Researcher: The target is the PTS sugar transporter subunit IIA from Lacticaseibacillus: MEIRPDQIKLDFDVESYRDALGQLCADFRKQGLVDAEYYEEILSREKRYPTGFKFPSVGVAIPHTDYNPYKRRGIMVARLKAPVLVRRIDVPSEEIPVSFILLTLPDGGHAQLDFLMNMISVFKNESKVKVLETTKNTELMADILNGR

The starting design is a 74-residue minibinder: DEREIVLQVMRFPFNFSVDYFPKFAEELYKLFRKFVRKVKSTDDPEELEKLLKEFIKEIRKIEDEAEEEEKKKQ

Where do they meet?

Modeller: Binder helix 1 lies across a largely hydrophobic patch formed by target F53, I62, H64, I89 and L116, with target R45, Y49 and D66 to one side. Binder helix 3 meets the target helix carrying H110, L113, D114 and M117. All structures here are predicted, and every binding verdict is computed from them rather than measured. The starting design is our first baseline.

Researcher: Say we put P13->A and E63->Q into the binder. Gain, loss, or no real change?

Modeller: A predicted gain, so this mutant becomes the baseline. Binder E63 only grazes the target, whereas Q63 rests against target G109 and hydrogen-bonds to the H110 backbone. Alanine loosens proline's contact with target L113 but generally suits a helix better. Either replacement could be responsible.

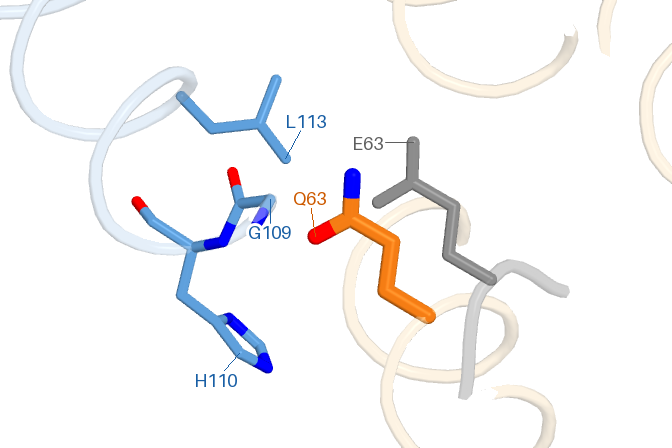
E63->Q near target G109, H110 and L113, with the old side chain gray, the new one orange and target residues blue. Dashes in these pictures mark polar contacts in a single prediction; the text follows the consensus of the predictions, so the two can differ.

Researcher: Does D64->S make this a better binder?

Modeller: No, it is predicted to be no different. The shorter serine loses aspartate's hydrogen bond to target H110 and only brushes that residue, so the bond seems dispensable. We keep D64.

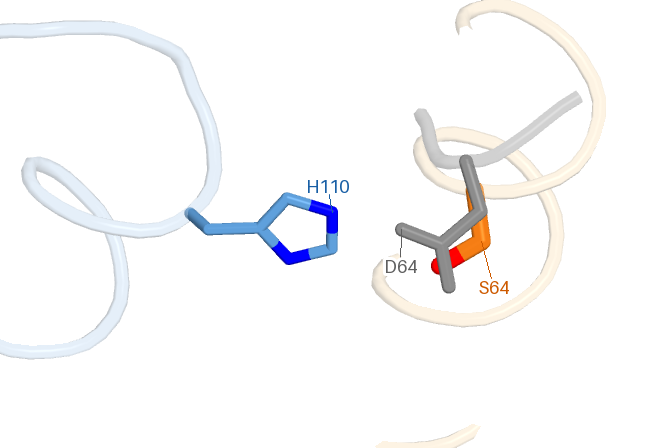
D64->S beside target H110.

Researcher: Do F12->L and I56->M sacrifice binding strength?

Modeller: Yes, predicted strength is sacrificed. Leucine keeps target I62, I89 and L116 but loses the ring's contacts with F53, H64 and Q112. On helix 3, methionine adds target L113 to the existing M117 contact. An underfilled pocket at binder position 12 is the likelier cause, though the pairing leaves that open.

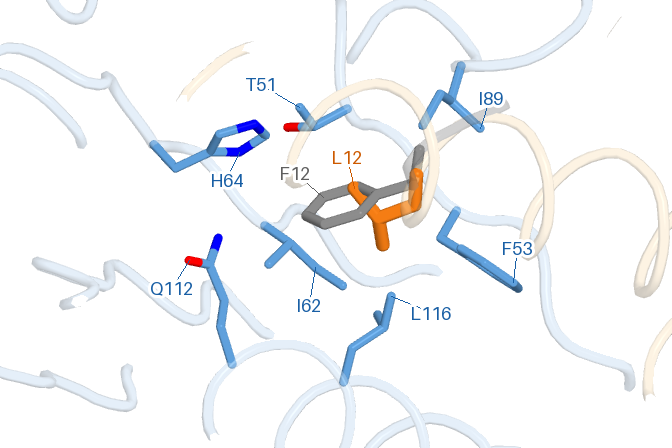
F12->L among target F53, I62, H64, I89 and L116.

Researcher: Would a mutant with Q8->H and D19->E be preferred over the baseline?

Modeller: No, the baseline is predicted to bind better. Binder Q8 hydrogen-bonds to the backbone of target K54, in a strand. Histidine loses that bond and the contact with target D90, retaining F53 and I89. Binder E19 keeps the salt bridge to target R45 and adds R48, so I suspect position 8.

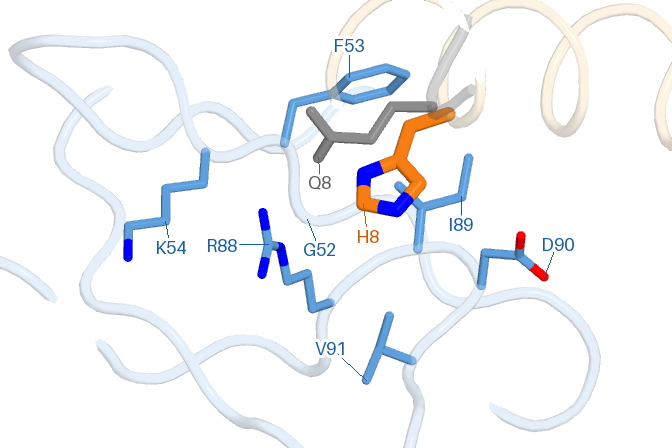
Q8->H near target F53, K54, I89 and D90.

Researcher: Claim: the mutant with F12->I and D19->Y beats the baseline. Agree or disagree?

Modeller: Disagree; it is predicted to bind worse. Like leucine, isoleucine loses target F53, H64 and Q112, again suggesting that the pocket favors a ring. But binder Y19 also gives up the salt bridge to target R45, while gaining a hydrogen bond to Y49, so both replacements may contribute.

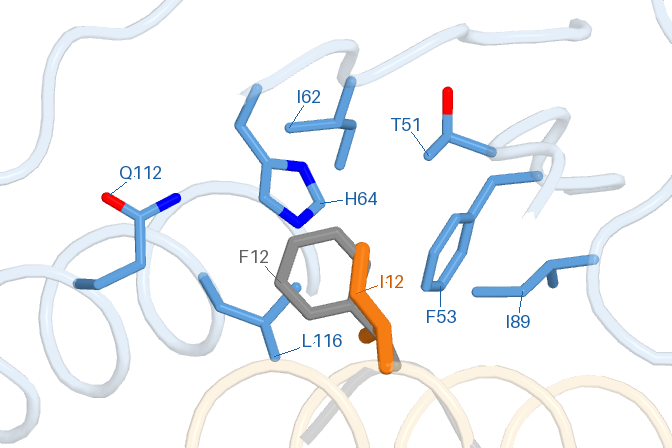
F12->I among target F53, I62, H64, I89 and L116.

Researcher: Assume E4->Q is introduced. Is binding predicted to drop?

Modeller: No, it is predicted to stay level. Removing the charge ends the salt bridge to target R88, leaving glutamine only loosely near K54, R88 and D90. That ion pair apparently adds little, and the baseline stands.

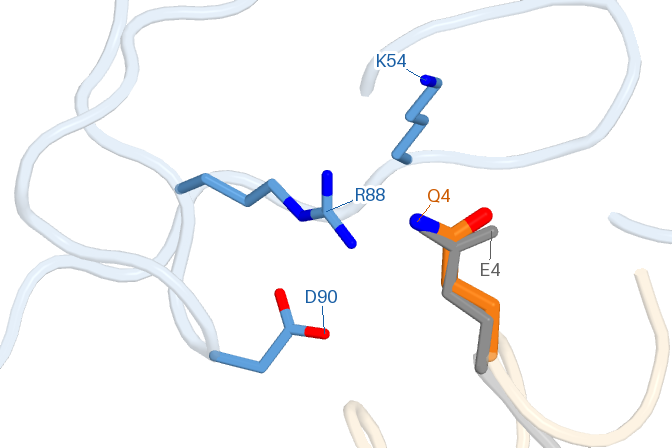
E4->Q near target K54, R88 and D90.

Researcher: Say we engineer in N15->W. Gain, loss, or no real change?

Modeller: A predicted loss. Tryptophan still lies against target Y49, but the backbone hydrogen bond linking position 15 to target R45 disappears, as does binder Y20's bond to the target T65 backbone. The bulky ring gains no new partner and may fit poorly, though the contacts do not establish the cause.

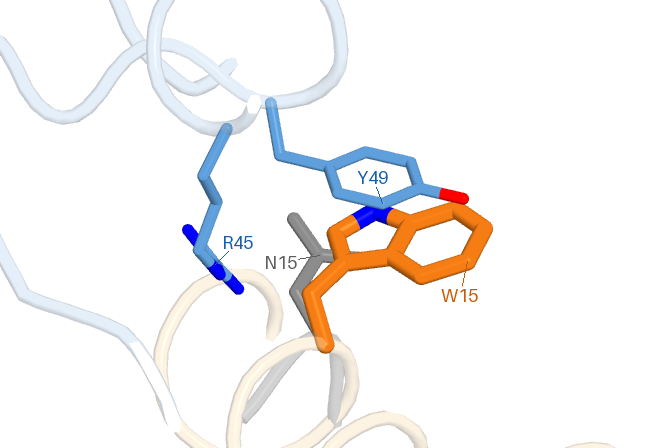
N15->W beside target R45 and Y49.

Researcher: Do I59->V and R60->T improve the binder?

Modeller: No, the prediction is about the same. Valine draws back from target L113. Threonine still touches target H110, but loses arginine's hydrogen bond there, its L113 contact and its D114 salt bridge. This stretch of helix 3 seems to tolerate smaller side chains. Neither replacement is kept.

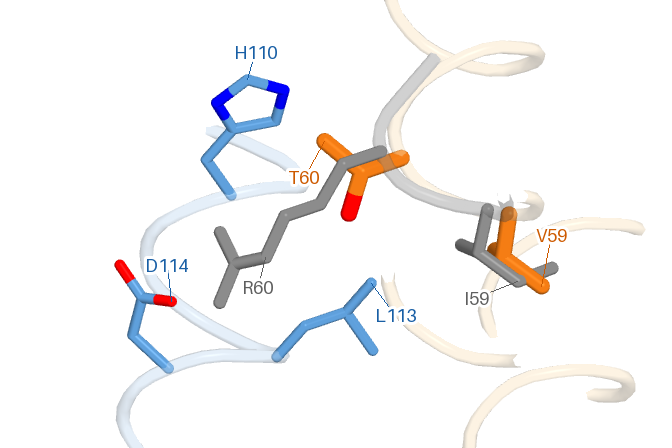
R60->T and I59->V facing target H110, L113 and D114.

Researcher: Do N15->Q and D19->E cost binding strength?

Modeller: No, predicted strength is preserved, and the baseline stays. Binder E19 keeps the salt bridge to target R45 and remains near the like-charged D66. Binder Q15 retains target Y49. The same bonds to R45 and T65 vanish as with tryptophan, so their loss alone probably does not explain that mutant's decline.

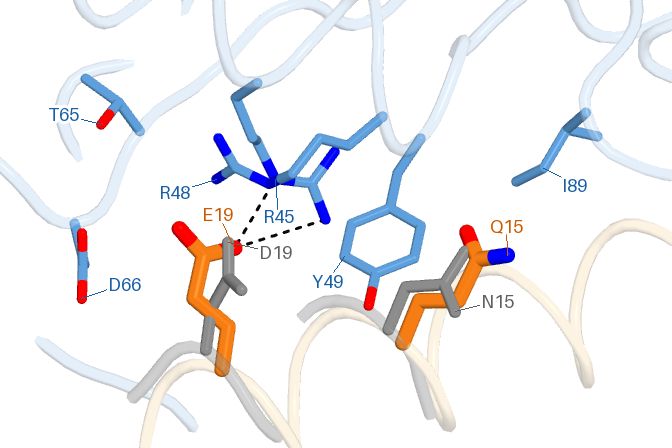
D19->E and N15->Q near target R45, Y49 and D66.

Researcher: Would a mutant with F12->Y and N15->E be preferred over the baseline?

Modeller: Yes, it is predicted to bind better and becomes the baseline. Tyrosine keeps a ring in the pocket, reaches target T51, and hydrogen-bonds to Q112 and the I62 backbone. Binder E15 holds target Y49 but loses the backbone bond to R45. A hydroxyl satisfying polar groups around a hydrophobic pocket is a plausible explanation, though glutamate may share the credit.

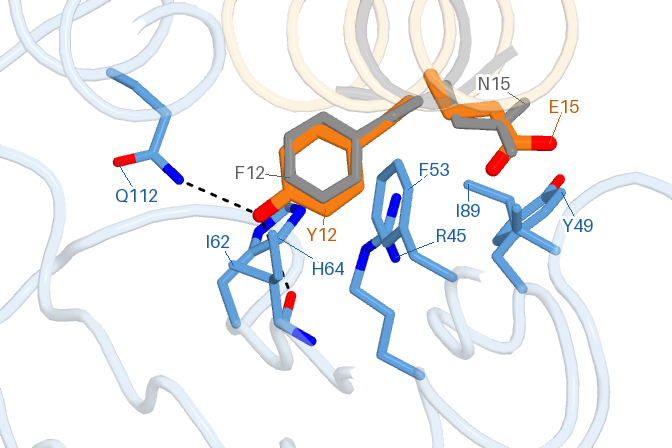
F12->Y and N15->E with target R45, Y49, F53, I62, H64 and Q112.

Researcher: Claim: adding E2->R and D19->E gives a better binder. Agree or disagree?

Modeller: Disagree; the two are predicted to be about equal, so the baseline stays. Arginine loses the salt bridge to target K124, which binder E49 picks up. Binder E19 keeps target R45 and adds hydrogen bonds to H64 and the D66 backbone, with no net benefit.

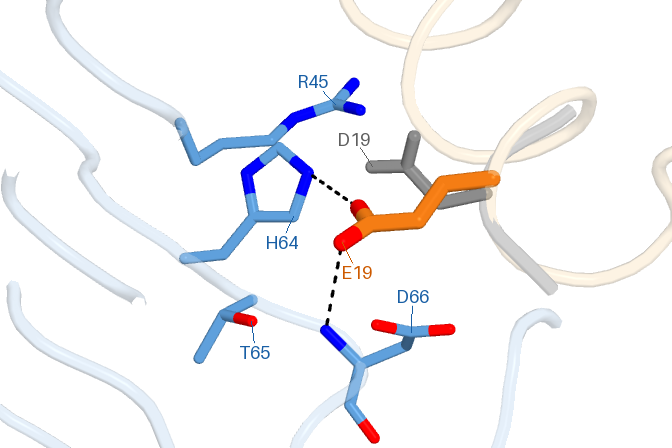
D19->E near target R45, H64, T65 and D66.

Researcher: Assume E2->M accompanies D19->E instead. Is binding predicted to drop?

Modeller: No, it is predicted to hold level, and neither is kept. Methionine cannot form a salt bridge and only skims target K124. Binder E49 again takes over, and E19 makes the same extra bonds. Position 2 looks permissive, at least alongside E19.

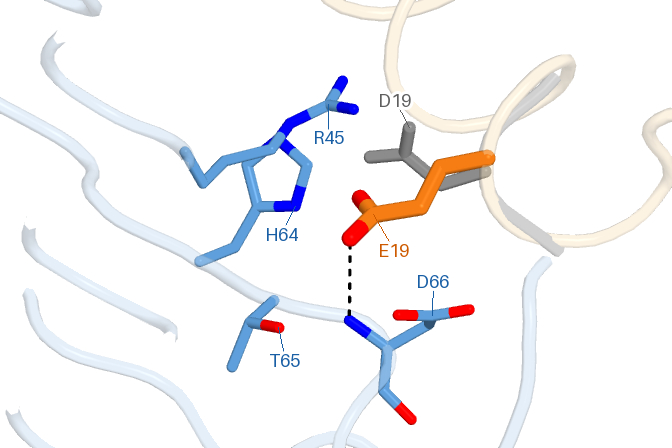
D19->E with target R45, H64, T65 and D66.

Researcher: Say we introduce I5->V and Y20->F. Gain, loss, or no real change?

Modeller: No real change is predicted. Valine keeps target F55 and trades P56 for K124. Phenylalanine settles against target D66 and P106, which tyrosine only brushes, so the hydroxyl seems unimportant in this baseline. We retain I5 and Y20.

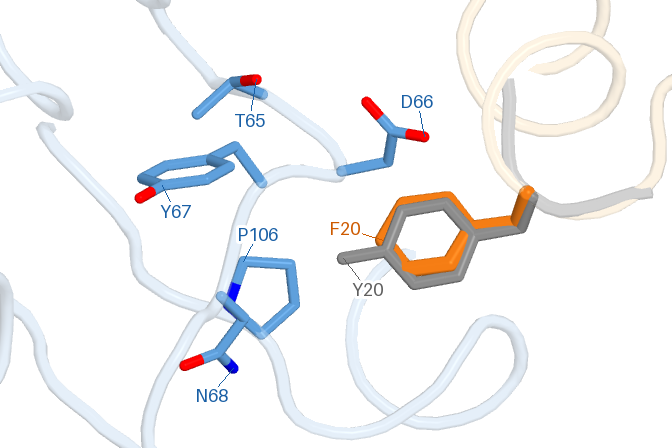
Y20->F near target D66, Y67, N68 and P106.

Researcher: Do Q8->W and R60->W make a better binder?

Modeller: No, a far worse one, by prediction. Binder W8 keeps glutamine's neighbors and adds target R88 but, like histidine, loses the K54 backbone bond. Binder W60 touches target D114 without a salt bridge. Since the threonine mutant tolerates losing that bridge, the missing K54 bond or the added bulk is more suspect.

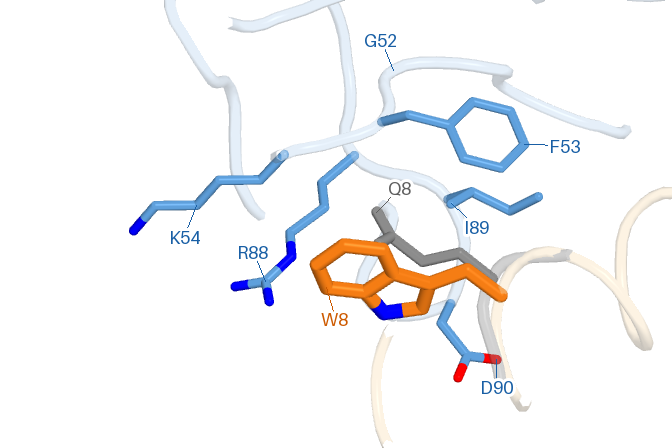
Q8->W near target F53, K54, R88, I89 and D90.

Researcher: Does Y12->P sacrifice binding strength?

Modeller: Yes, the predicted loss is large. Proline retains target F53, I89 and L116, but loses T51, I62, H64 and both of tyrosine's hydrogen bonds. It also lacks the backbone NH a helix needs, so it probably strains helix 1 as well as leaving the pocket underfilled.

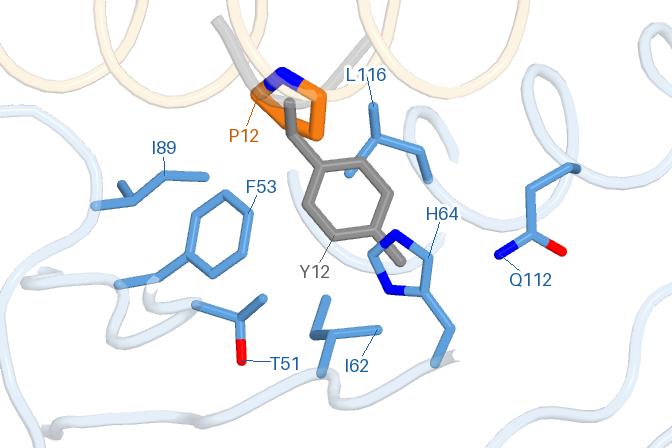
Y12->P among target T51, F53, I62, H64, I89, Q112 and L116.

Researcher: Would a mutant with R11->M and Y12->K be preferred over the baseline?

Modeller: No, the baseline is predicted to bind better. Methionine keeps target I89 and adds D90. Lysine reaches the target I62 backbone and hydrogen-bonds to H64, but loses T51 and Q112. A flexible, charged chain is probably a poor substitute for a ring in this pocket, although methionine's effect cannot be separated out.

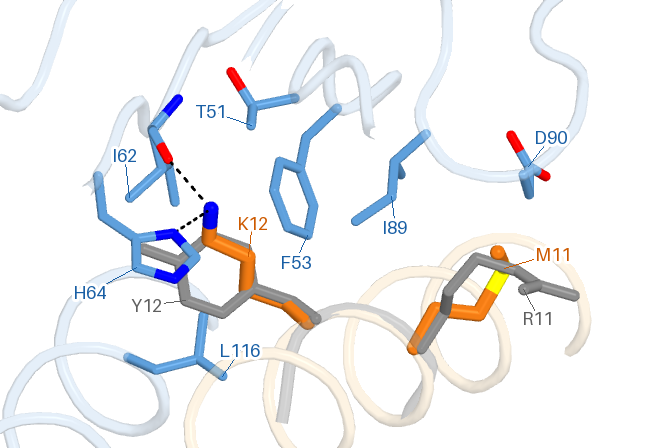
Y12->K and R11->M near target F53, I62, H64, I89 and D90.

Researcher: Claim: the R60->K mutant is better than the baseline. Agree or disagree?

Modeller: Agree, it is predicted to bind better and becomes the baseline. Lysine preserves the contacts with target H110 and L113 and the D114 salt bridge, and a backbone hydrogen bond with H110 appears. Elsewhere, binder Y20 bonds to the target N68 backbone and binder R11 reaches target D90. The slimmer side chain may let the whole binder seat better.

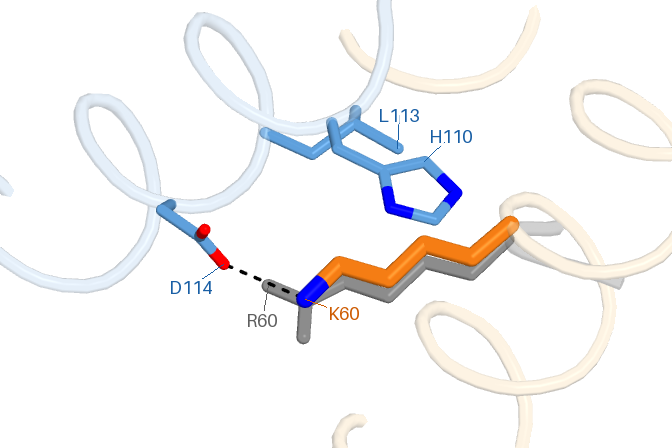
R60->K facing target H110, L113 and D114.

Researcher: Assume S41->A is introduced. Is binding predicted to drop?

Modeller: No, it is predicted to stay level. The position is on binder helix 2, where neither serine nor alanine consistently reaches the target. S41 stays.

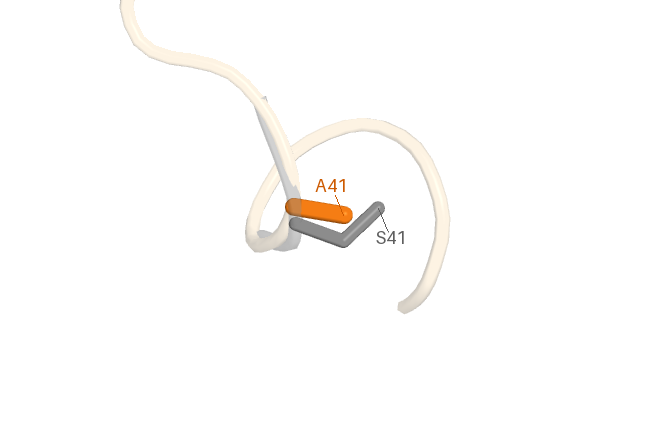
S41->A, with no target residue near enough to draw.

Researcher: Say we engineer in A25->K and Q74->N. Gain, loss, or no real change?

Modeller: No real change is predicted. Position 25 is on binder helix 2 and position 74 ends the chain. Neither has a lasting target contact before or after, and the baseline stands.

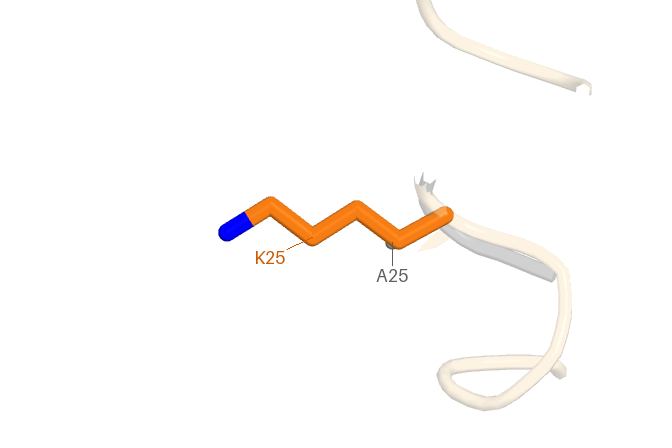
A25->K, with no target residue close enough to show.

Researcher: Which design comes out best?

Modeller: The one carrying F12->Y, P13->A, N15->E, R60->K and E63->Q. Its interface is modelled with confidence, and it is predicted to bind far better than the start.

Its sequence is: DEREIVLQVMRYAFEFSVDYFPKFAEELYKLFRKFVRKVKSTDDPEELEKLLKEFIKEIKKIQDEAEEEEKKKQ

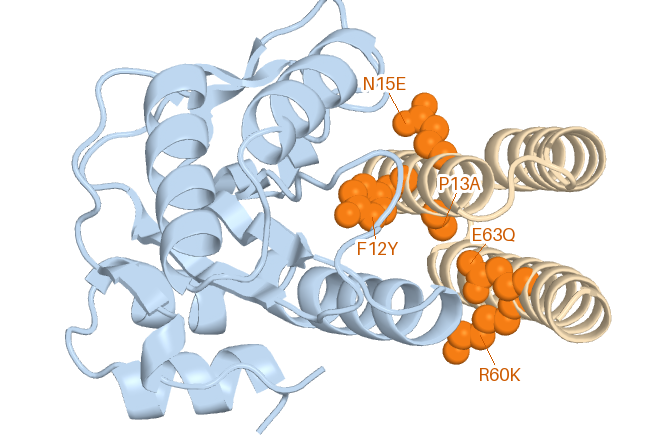
The final complex, with the target pale blue, the binder pale orange and side chains that differ from the start as orange spheres.

Researcher: What does this target want from a binder?

Modeller: The predictions favor an aromatic ring at binder position 12, ideally tyrosine, filling the pocket around target F53, I62, H64, I89 and L116 and bonding to Q112 and the I62 backbone. They also favor glutamine at position 8, bonded to the target K54 backbone. On helix 3, they prefer lysine at 60, facing target H110 and D114. Glutamine at 63, alanine at 13 and glutamate at 15 belong to improved mutants, though none is tested alone. Either acid serves at 19, opposite target R45, while positions 2, 4 and 64 appear forgiving.

They argue against proline at 12 and tryptophan at 15. With less certainty, because the replacements come in pairs, they also disfavor aliphatic or charged side chains at 12, rings at 8, tyrosine at 19 and tryptophan at 60.